User: The target is a DUF3791 domain-containing protein from Clostridia: MDIDKFSAILPMIVAAVTDKIATEYHLDENTAIEKLYSTQLYSYLEDEKTKVWHYSVDKLFDLYKTEIETGKLELPGY

The starting nanobody, numbered sequentially, is: EVQLVESGGGLVQAGGSLRLSCVASGIDLEGHLIAWYRQPPGNERDWVATILARYTLYADSVKGRFTVSRDNAKNTLYLQMNSLEPEDTATYYCWDLNSDIWGQGTLVTVSS

In silico complex, binder last:
């Protein structure tokens, strides 16, 4: 994808995933976004080349929960 | 099978309004990043607007005139177009980023 288009949609994806984190873990928005930014998931999500940003918000949130629970990011082979 | 079907296009006078619909099947639009694009005659597709969850984003050329909304119960995305201008003439498409599926488009013609 064009890098300019990616920079426009990434904040939307981050916001939507942060909403799910805040709701699930009963966190305020600032705390939830800080937790997302500290994950290995986010390092892949912010890199257009990984294509992790193609996952739906629900799938991204499932990956987040797994990383928090196990300490490891477990990407599907896709 | 994932399908997106646009409708609501037609001929309208400058200054008029139209509402386009994008009905989805095979996916739930909630949780997907969905965008409206338009292709003016003889030109490339231009981005118009995007919706993901409660968040929306608009191209500068349509901001304040166009509004995207979603009806989750009907699995339908809407594009409300107001204050239409001849340069808004195009075939309008909805696109689901997560499945990379496009609709077949609906033609909007704005006459002066």
């Amino acid at each position: 994808m064009d890098i300019d288009k990616f920079s426009a949609i990434l904040p939307m994806i981050v916001a939507a995933v942060t909403d799910k984190i805040a709701t699930e873990y009963h966190l305020d928005e600032n705390t939830a976004i800080e937790k997302l930014y500290s994950t290995q998931l986010y390092s892949y999500l912010e890199d257009e080349k990984t294509k992790v940003w193609h996952y739906s918000v629900d799938k991204l949130f499932d990956l987040y929960k797994t990383e928090i629970e196990t300490g490891k990011l477990e990407l599907p082979g896709y | 099978e994932v399908q997106l079907v646009e409708s609501g296009g037609g001929l309208v006078q400058a200054g008029g309004s139209l509402r386009l619909s994008c009905v989805a099947s095979g996916i739930d639009l909630e949780g997907h990043l969905i965008a409206w694009y338009r292709q003016p005659p003889g030109n490339e597709r231009d981005w118009v607007a995007t919706i993901l969850a409660r968040y929306t984003l608009y191209a500068d050329s349509v901001k304040g005139r166009f509004t995207v909304s979603r009806d989750n119960a009907k699995n339908t995305l809407y594009l409300q177009m107001n204050s239409l201008e001849p340069e808004d003439t195009a075939t309008y498409y909805c696109w689901d980023l997560n499945s990379d599926i496009w609709g077949q488009g609906t033609l909007v013609t704005v006459s002066s």

Expert: All structures and outcomes here are model predictions, not experimental results.

User: Does binding get better or worse with the binder swaps L52W and L97T?

Expert: Far worse, by prediction. L52 in CDR2 nestles among target M12, I13, A16 and V57, while L97 in CDR3 rests on target W53 and H54. The variant has no reliable pose, so crowding by tryptophan is only an inference.

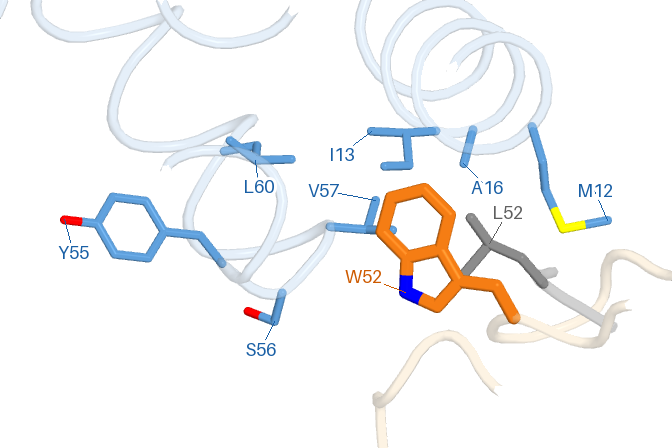
L52W, with the old side chain gray, the new one orange, and target residues including M12, I13 and V57 blue. Only one of the repeated predictions is pictured each time, with dashes for its possible hydrogen bonds; some don't hold up in repeat predictions, and the text doesn't count them.

User: Report the expected outcome of L33V with A53S.

Expert: Likely much impaired. L33 in CDR1 touches target I9, and A53 in CDR2 grazes target A16. The new placement is uncertain, but valine may fall short of I9.

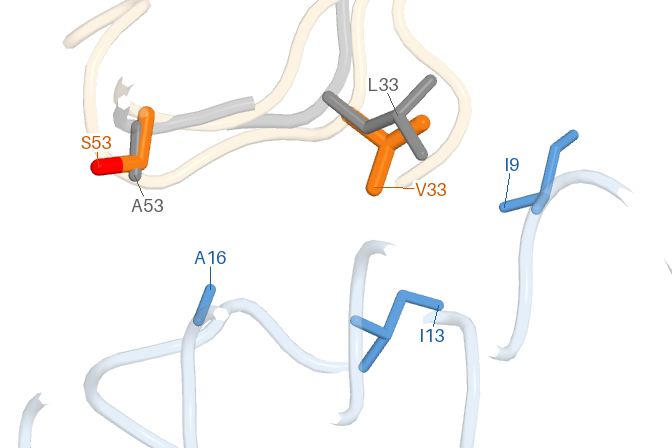
L33V and A53S beside target I9, I13 and A16.

User: Would G31D with Y55L be a gain or a loss?

Expert: A large predicted loss. Binder G31 makes a backbone hydrogen bond with target V57, and binder Y55 lies against target A15 and hydrogen-bonds to D19. No dependable pose emerges, but leucine lacks tyrosine's bonding hydroxyl.

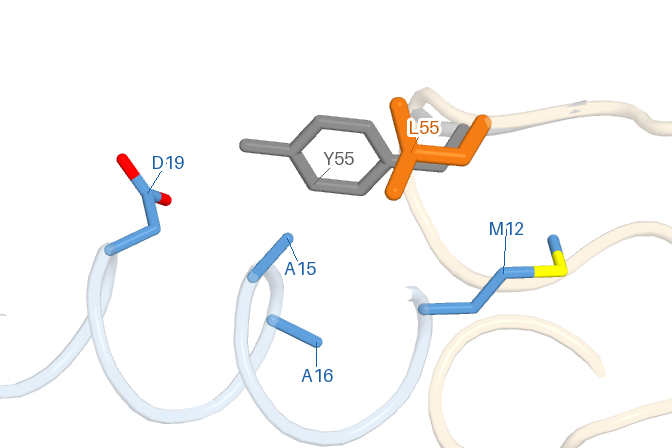
Y55L beside target A15 and D19.

User: Do L33F and L52F damage the interface?

Expert: Yes, predicted binding suffers badly. Both leucines meet the target's hydrophobic helix face around I9 and M12. Two rigid rings may not fit there, though their positions are unresolved.

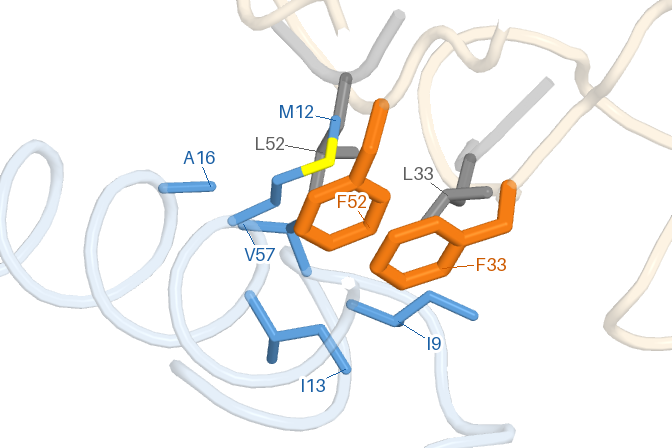
L52F and L33F beside target I9, M12 and I13.

User: Is binding better or worse with L57D and L97F?

Expert: Far worse, as modelled. Binder L57 covers target M12, and L97 meets target W53 and H54. The new contacts are unclear, but a charged aspartate probably suits methionine poorly.

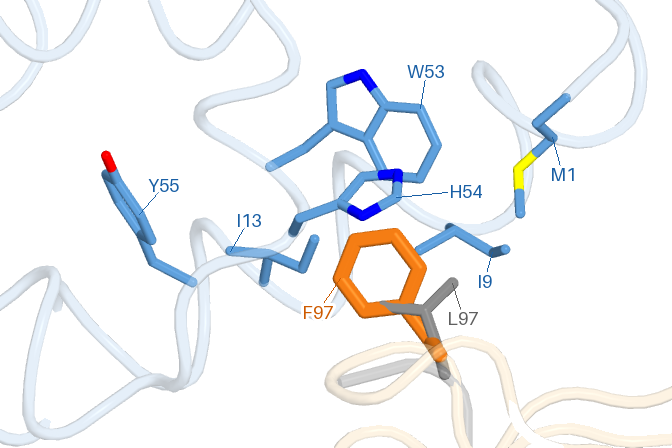
L97F beside target W53 and H54.

User: What is expected from A53L with R54K?

Expert: Likely impaired binding. Binder R54 forms a salt bridge with target D19, and A53 sits near target A16. Lysine keeps the charge, so its shorter reach or leucine's bulk could be responsible, but there is no trustworthy pose to check.

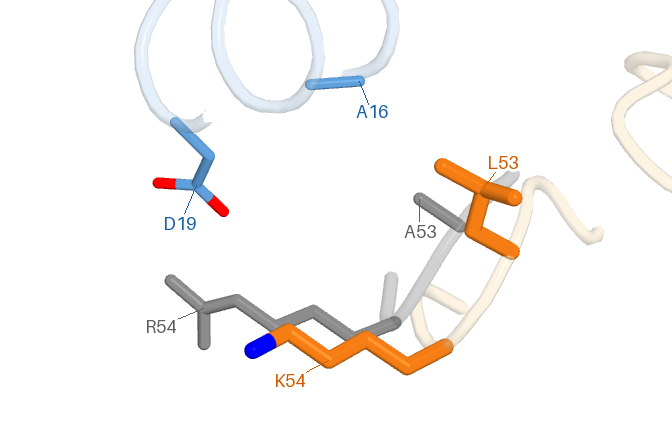
R54K and A53L beside target A16 and D19.

User: Are G31I and L33I a gain or a loss?

Expert: A heavy predicted loss. Binder G31 bonds to the backbone of target V57, and L33 meets target I9. Branching close to the backbone might distort CDR1, though the variant cannot be placed reliably.

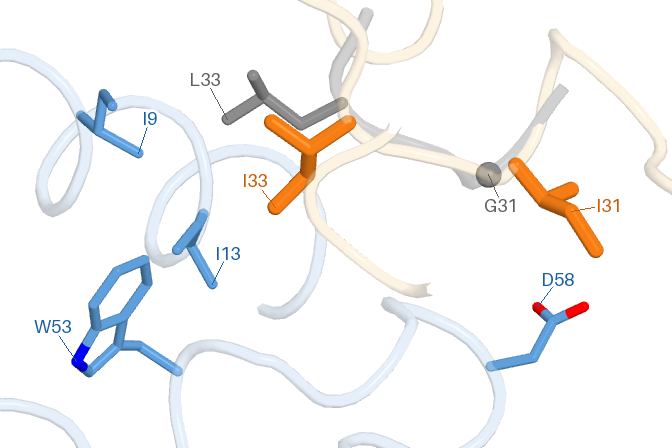
L33I and G31I beside target I9, I13 and D58.

User: Does T56I with L57A harm the interface?

Expert: Yes, computed binding drops sharply. Binder L57 presses on target M12, which T56 only brushes. The resulting pose is uncertain, but alanine probably leaves that methionine less covered.

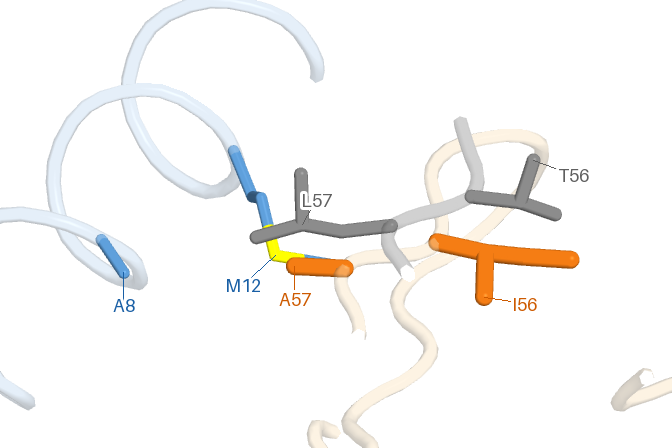
L57A and T56I beside target A8 and M12.

User: In the round with G31S and L97Y, does binding get worse or better?

Expert: Worse, by prediction. S31 keeps the backbone bond to target V57 and reaches D58, while Y97 retains target W53 and H54 and adds M1. However, binder N98 loses target S56, and binder D28 approaches target D58. Repulsion between those acids may offset the added packing.

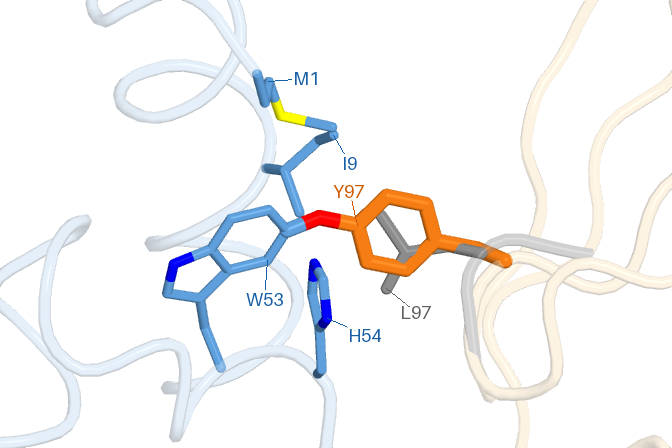
L97Y beside target M1, W53 and H54.

User: Report the expected outcome of L33F with L52M.

Expert: Likely severely impaired. Methionine is a flexible substitute for L52 against target M12 and I13, yet no convincing pose results. Both variants carrying L33F fare badly, which suggests crowding near target I9, but both also change binder position 52.

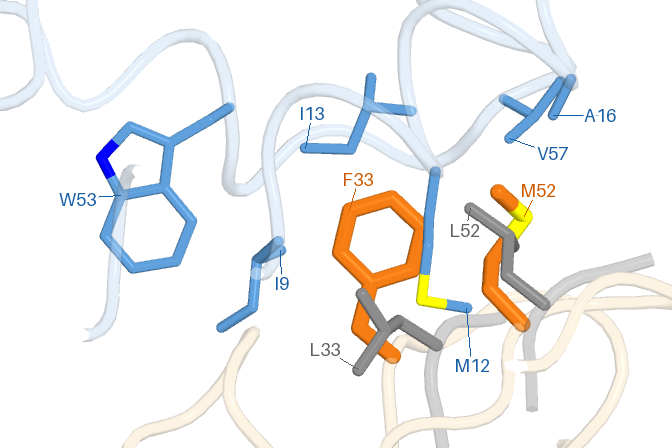
L52M and L33F beside target I9, M12 and I13.

User: Would L52I with Y55K be a gain or a loss?

Expert: A large modelled loss. Isoleucine preserves the hydrophobic character facing target M12, while lysine removes the ring lying on target A15 and D19. The geometry is unresolved, but a positive charge may be no substitute for that ring.

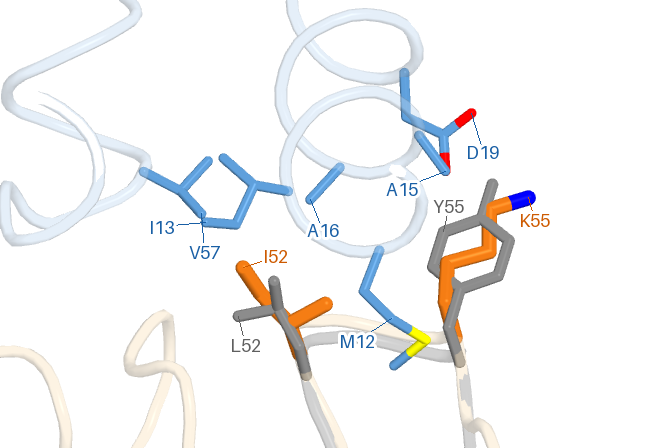
L52I and Y55K beside target M12, A15 and D19.

User: Do L52D and L97S damage the interface?

Expert: Yes, predicted binding suffers greatly. The leucines cover the target's M12 and W53 patches. No credible pose remains, plausibly because burying aspartate is costly and serine offers little packing surface.

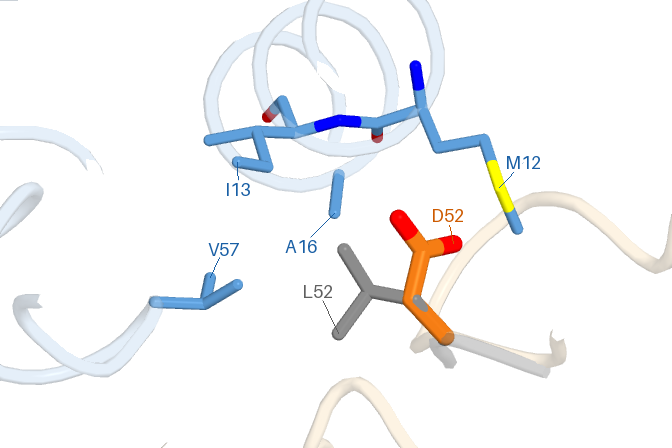
L52D laid onto the earlier design's pose, beside target M12, I13, A16 and V57.

User: Is binding better or worse with L52V and S99T?

Expert: Better, by prediction, and this becomes the current lead. Of leucine's partners, V52 keeps only target M12, but binder L33 gains target I13 and binder A53 settles on target A16. The smaller valine may let its neighbours sit closer. Binder position 99 makes no steady contact before or after, though an indirect contribution is possible.

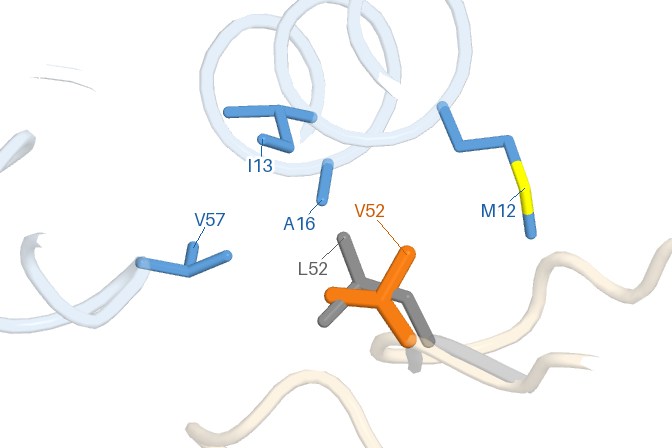
L52V beside target M12, I13, A16 and V57.

User: What is expected from L33K and T56S, relative to the current lead?

Expert: Likely impaired binding. K33 leaves target I9 and hydrogen-bonds to the backbone of target W53 and Y55, while S56 still skims target M12. Some packing appears elsewhere, but binder T50, A53 and L97 lose target M12, A16 and W53, respectively. Burying lysine may cost more than its bonds return.

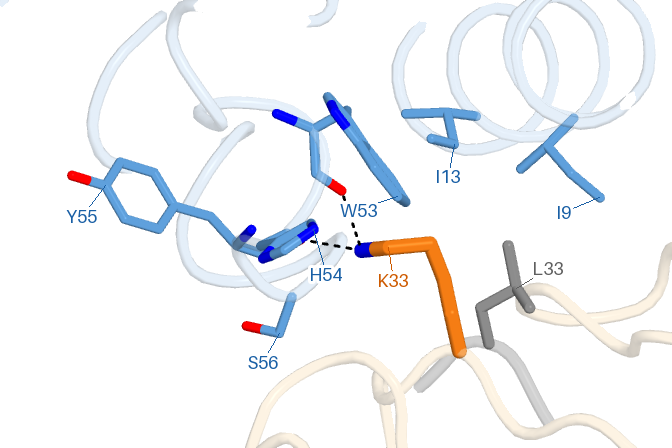
L33K beside target I9, I13, W53 and Y55.

User: Are R54M and Y55K a gain or a loss?

Expert: A major predicted loss. These swaps remove both the arginine's salt bridge and the tyrosine's hydrogen bond to target D19. Lysine apparently cannot compensate, though its placement is unknown.

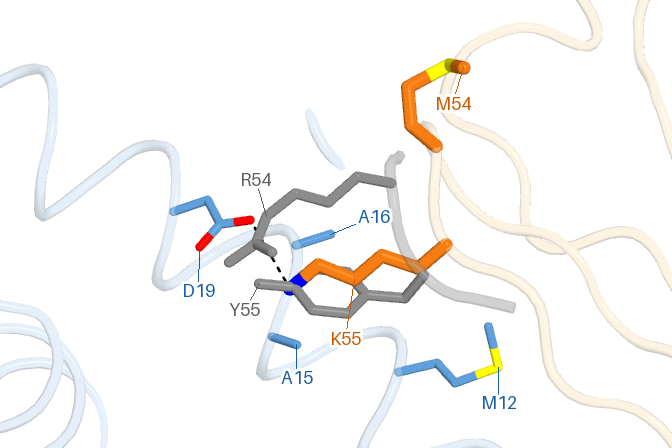
Y55K and R54M beside target A15, A16 and D19.

User: Does L33I with R54L hurt the interface?

Expert: Yes, modelled binding falls steeply. Binder L33 spans target I9 and I13, and R54 pairs with target D19. The variant's pose is doubtful, but leucine cannot form that salt bridge, and isoleucine may fit the helix less well.

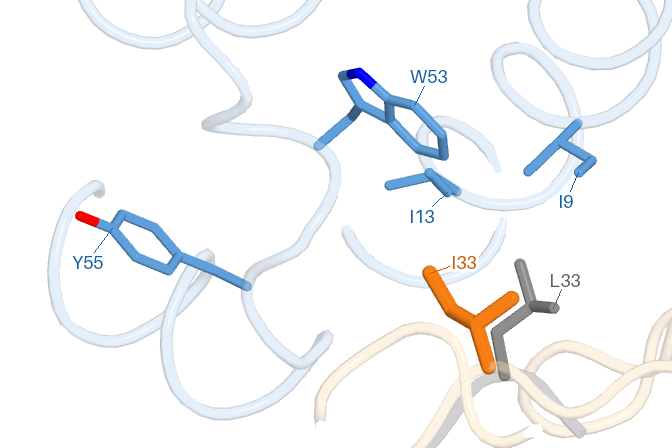
L33I beside target I9 and I13.

User: Is binding better or worse with T50F and T56Y?

Expert: Most likely neither, by prediction, so the current lead stays. F50 keeps target M12 and adds I9, Y56 still only brushes M12, and binder W47 reaches target K5. Meanwhile binder A53 loses target A16, and L97 loses target W53 and H54. The gains and losses seem to cancel.

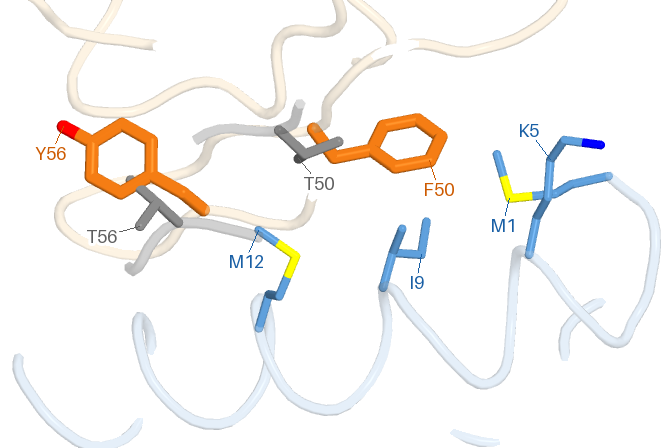
T50F and T56Y beside target K5, I9 and M12.

User: Report the expected outcome of a round with G31W and A53G.

Expert: Likely improved, making this the current lead. W31 keeps the backbone bond to target V57 and spreads across A16, K20, V57 and D58. G53 gives up target A16, which binder V52 picks up. The broad indole ring plausibly helps, although neither swap is tested alone.

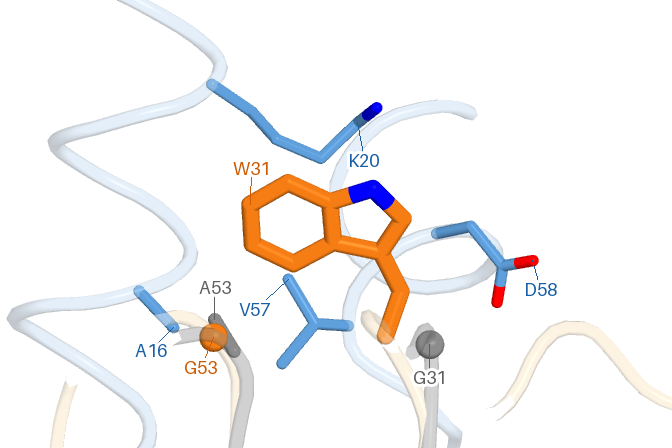
G31W and A53G beside target A16, K20, V57 and D58.

User: Would G53A with T56V be a gain or a loss?

Expert: A predicted gain, and both swaps are kept. The restored A53 grazes target A16, V56 skims target M12 as threonine does, and binder W31 loses target A16. These contacts do not explain the improvement.

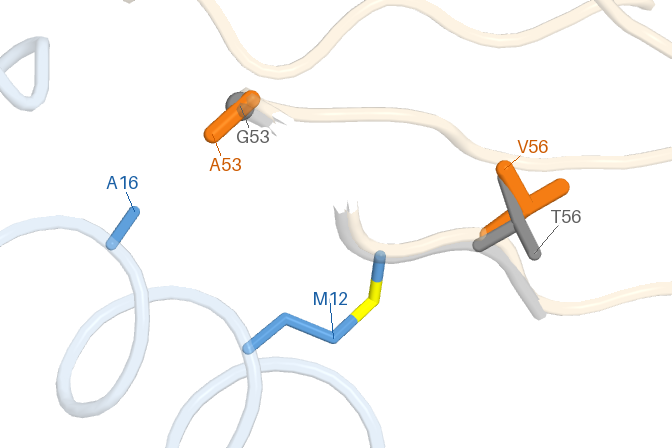
T56V and G53A beside target M12 and A16.

User: Which design is best overall?

Expert: The one carrying G31W, L52V, T56V and S99T. It has a confidently modelled interface and is predicted to bind far better than the start: EVQLVESGGGLVQAGGSLRLSCVASGIDLEWHLIAWYRQPPGNERDWVATIVARYVLYADSVKGRFTVSRDNAKNTLYLQMNSLEPEDTATYYCWDLNTDIWGQGTLVTVSS

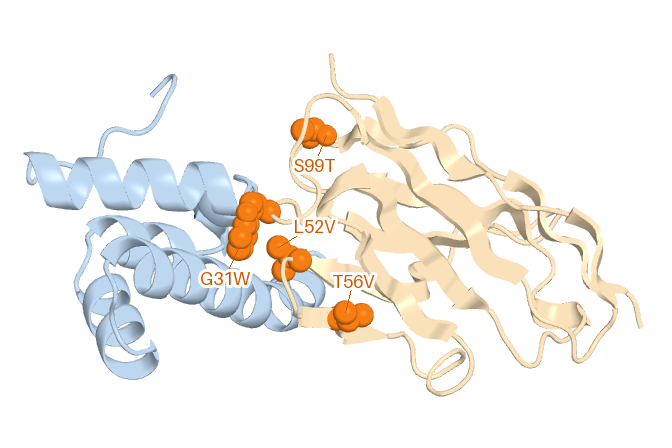
The whole final complex, with the target pale blue, the binder pale orange and side chains that differ from the start as orange spheres.

User: What does this target want from a binder?

Expert: The predictions favor modestly sized side chains against its hydrophobic helix face: binder L33 on target I9 and I13, V52 on target M12, A16 and nearby V57, and T50 and L57 on target M12. There is room for a large ring at binder position 31, where tryptophan covers target K20, V57 and D58 while keeping the backbone bond.

They also favor keeping the polar anchors. Binder R54 forms salt bridges with target D19 and E29, and binder Y55 adds its ring and a hydrogen bond at D19. In CDR3, N98 bonds to the backbone of target H54 and Y55, next to binder L97 on target W53 and H54.

Variants that replace binder L33, R54, Y55, L57 or L97, or put bulk or charge at position 52, all fare worse in the predictions. Those are the changes to avoid, although paired swaps leave each one's share uncertain.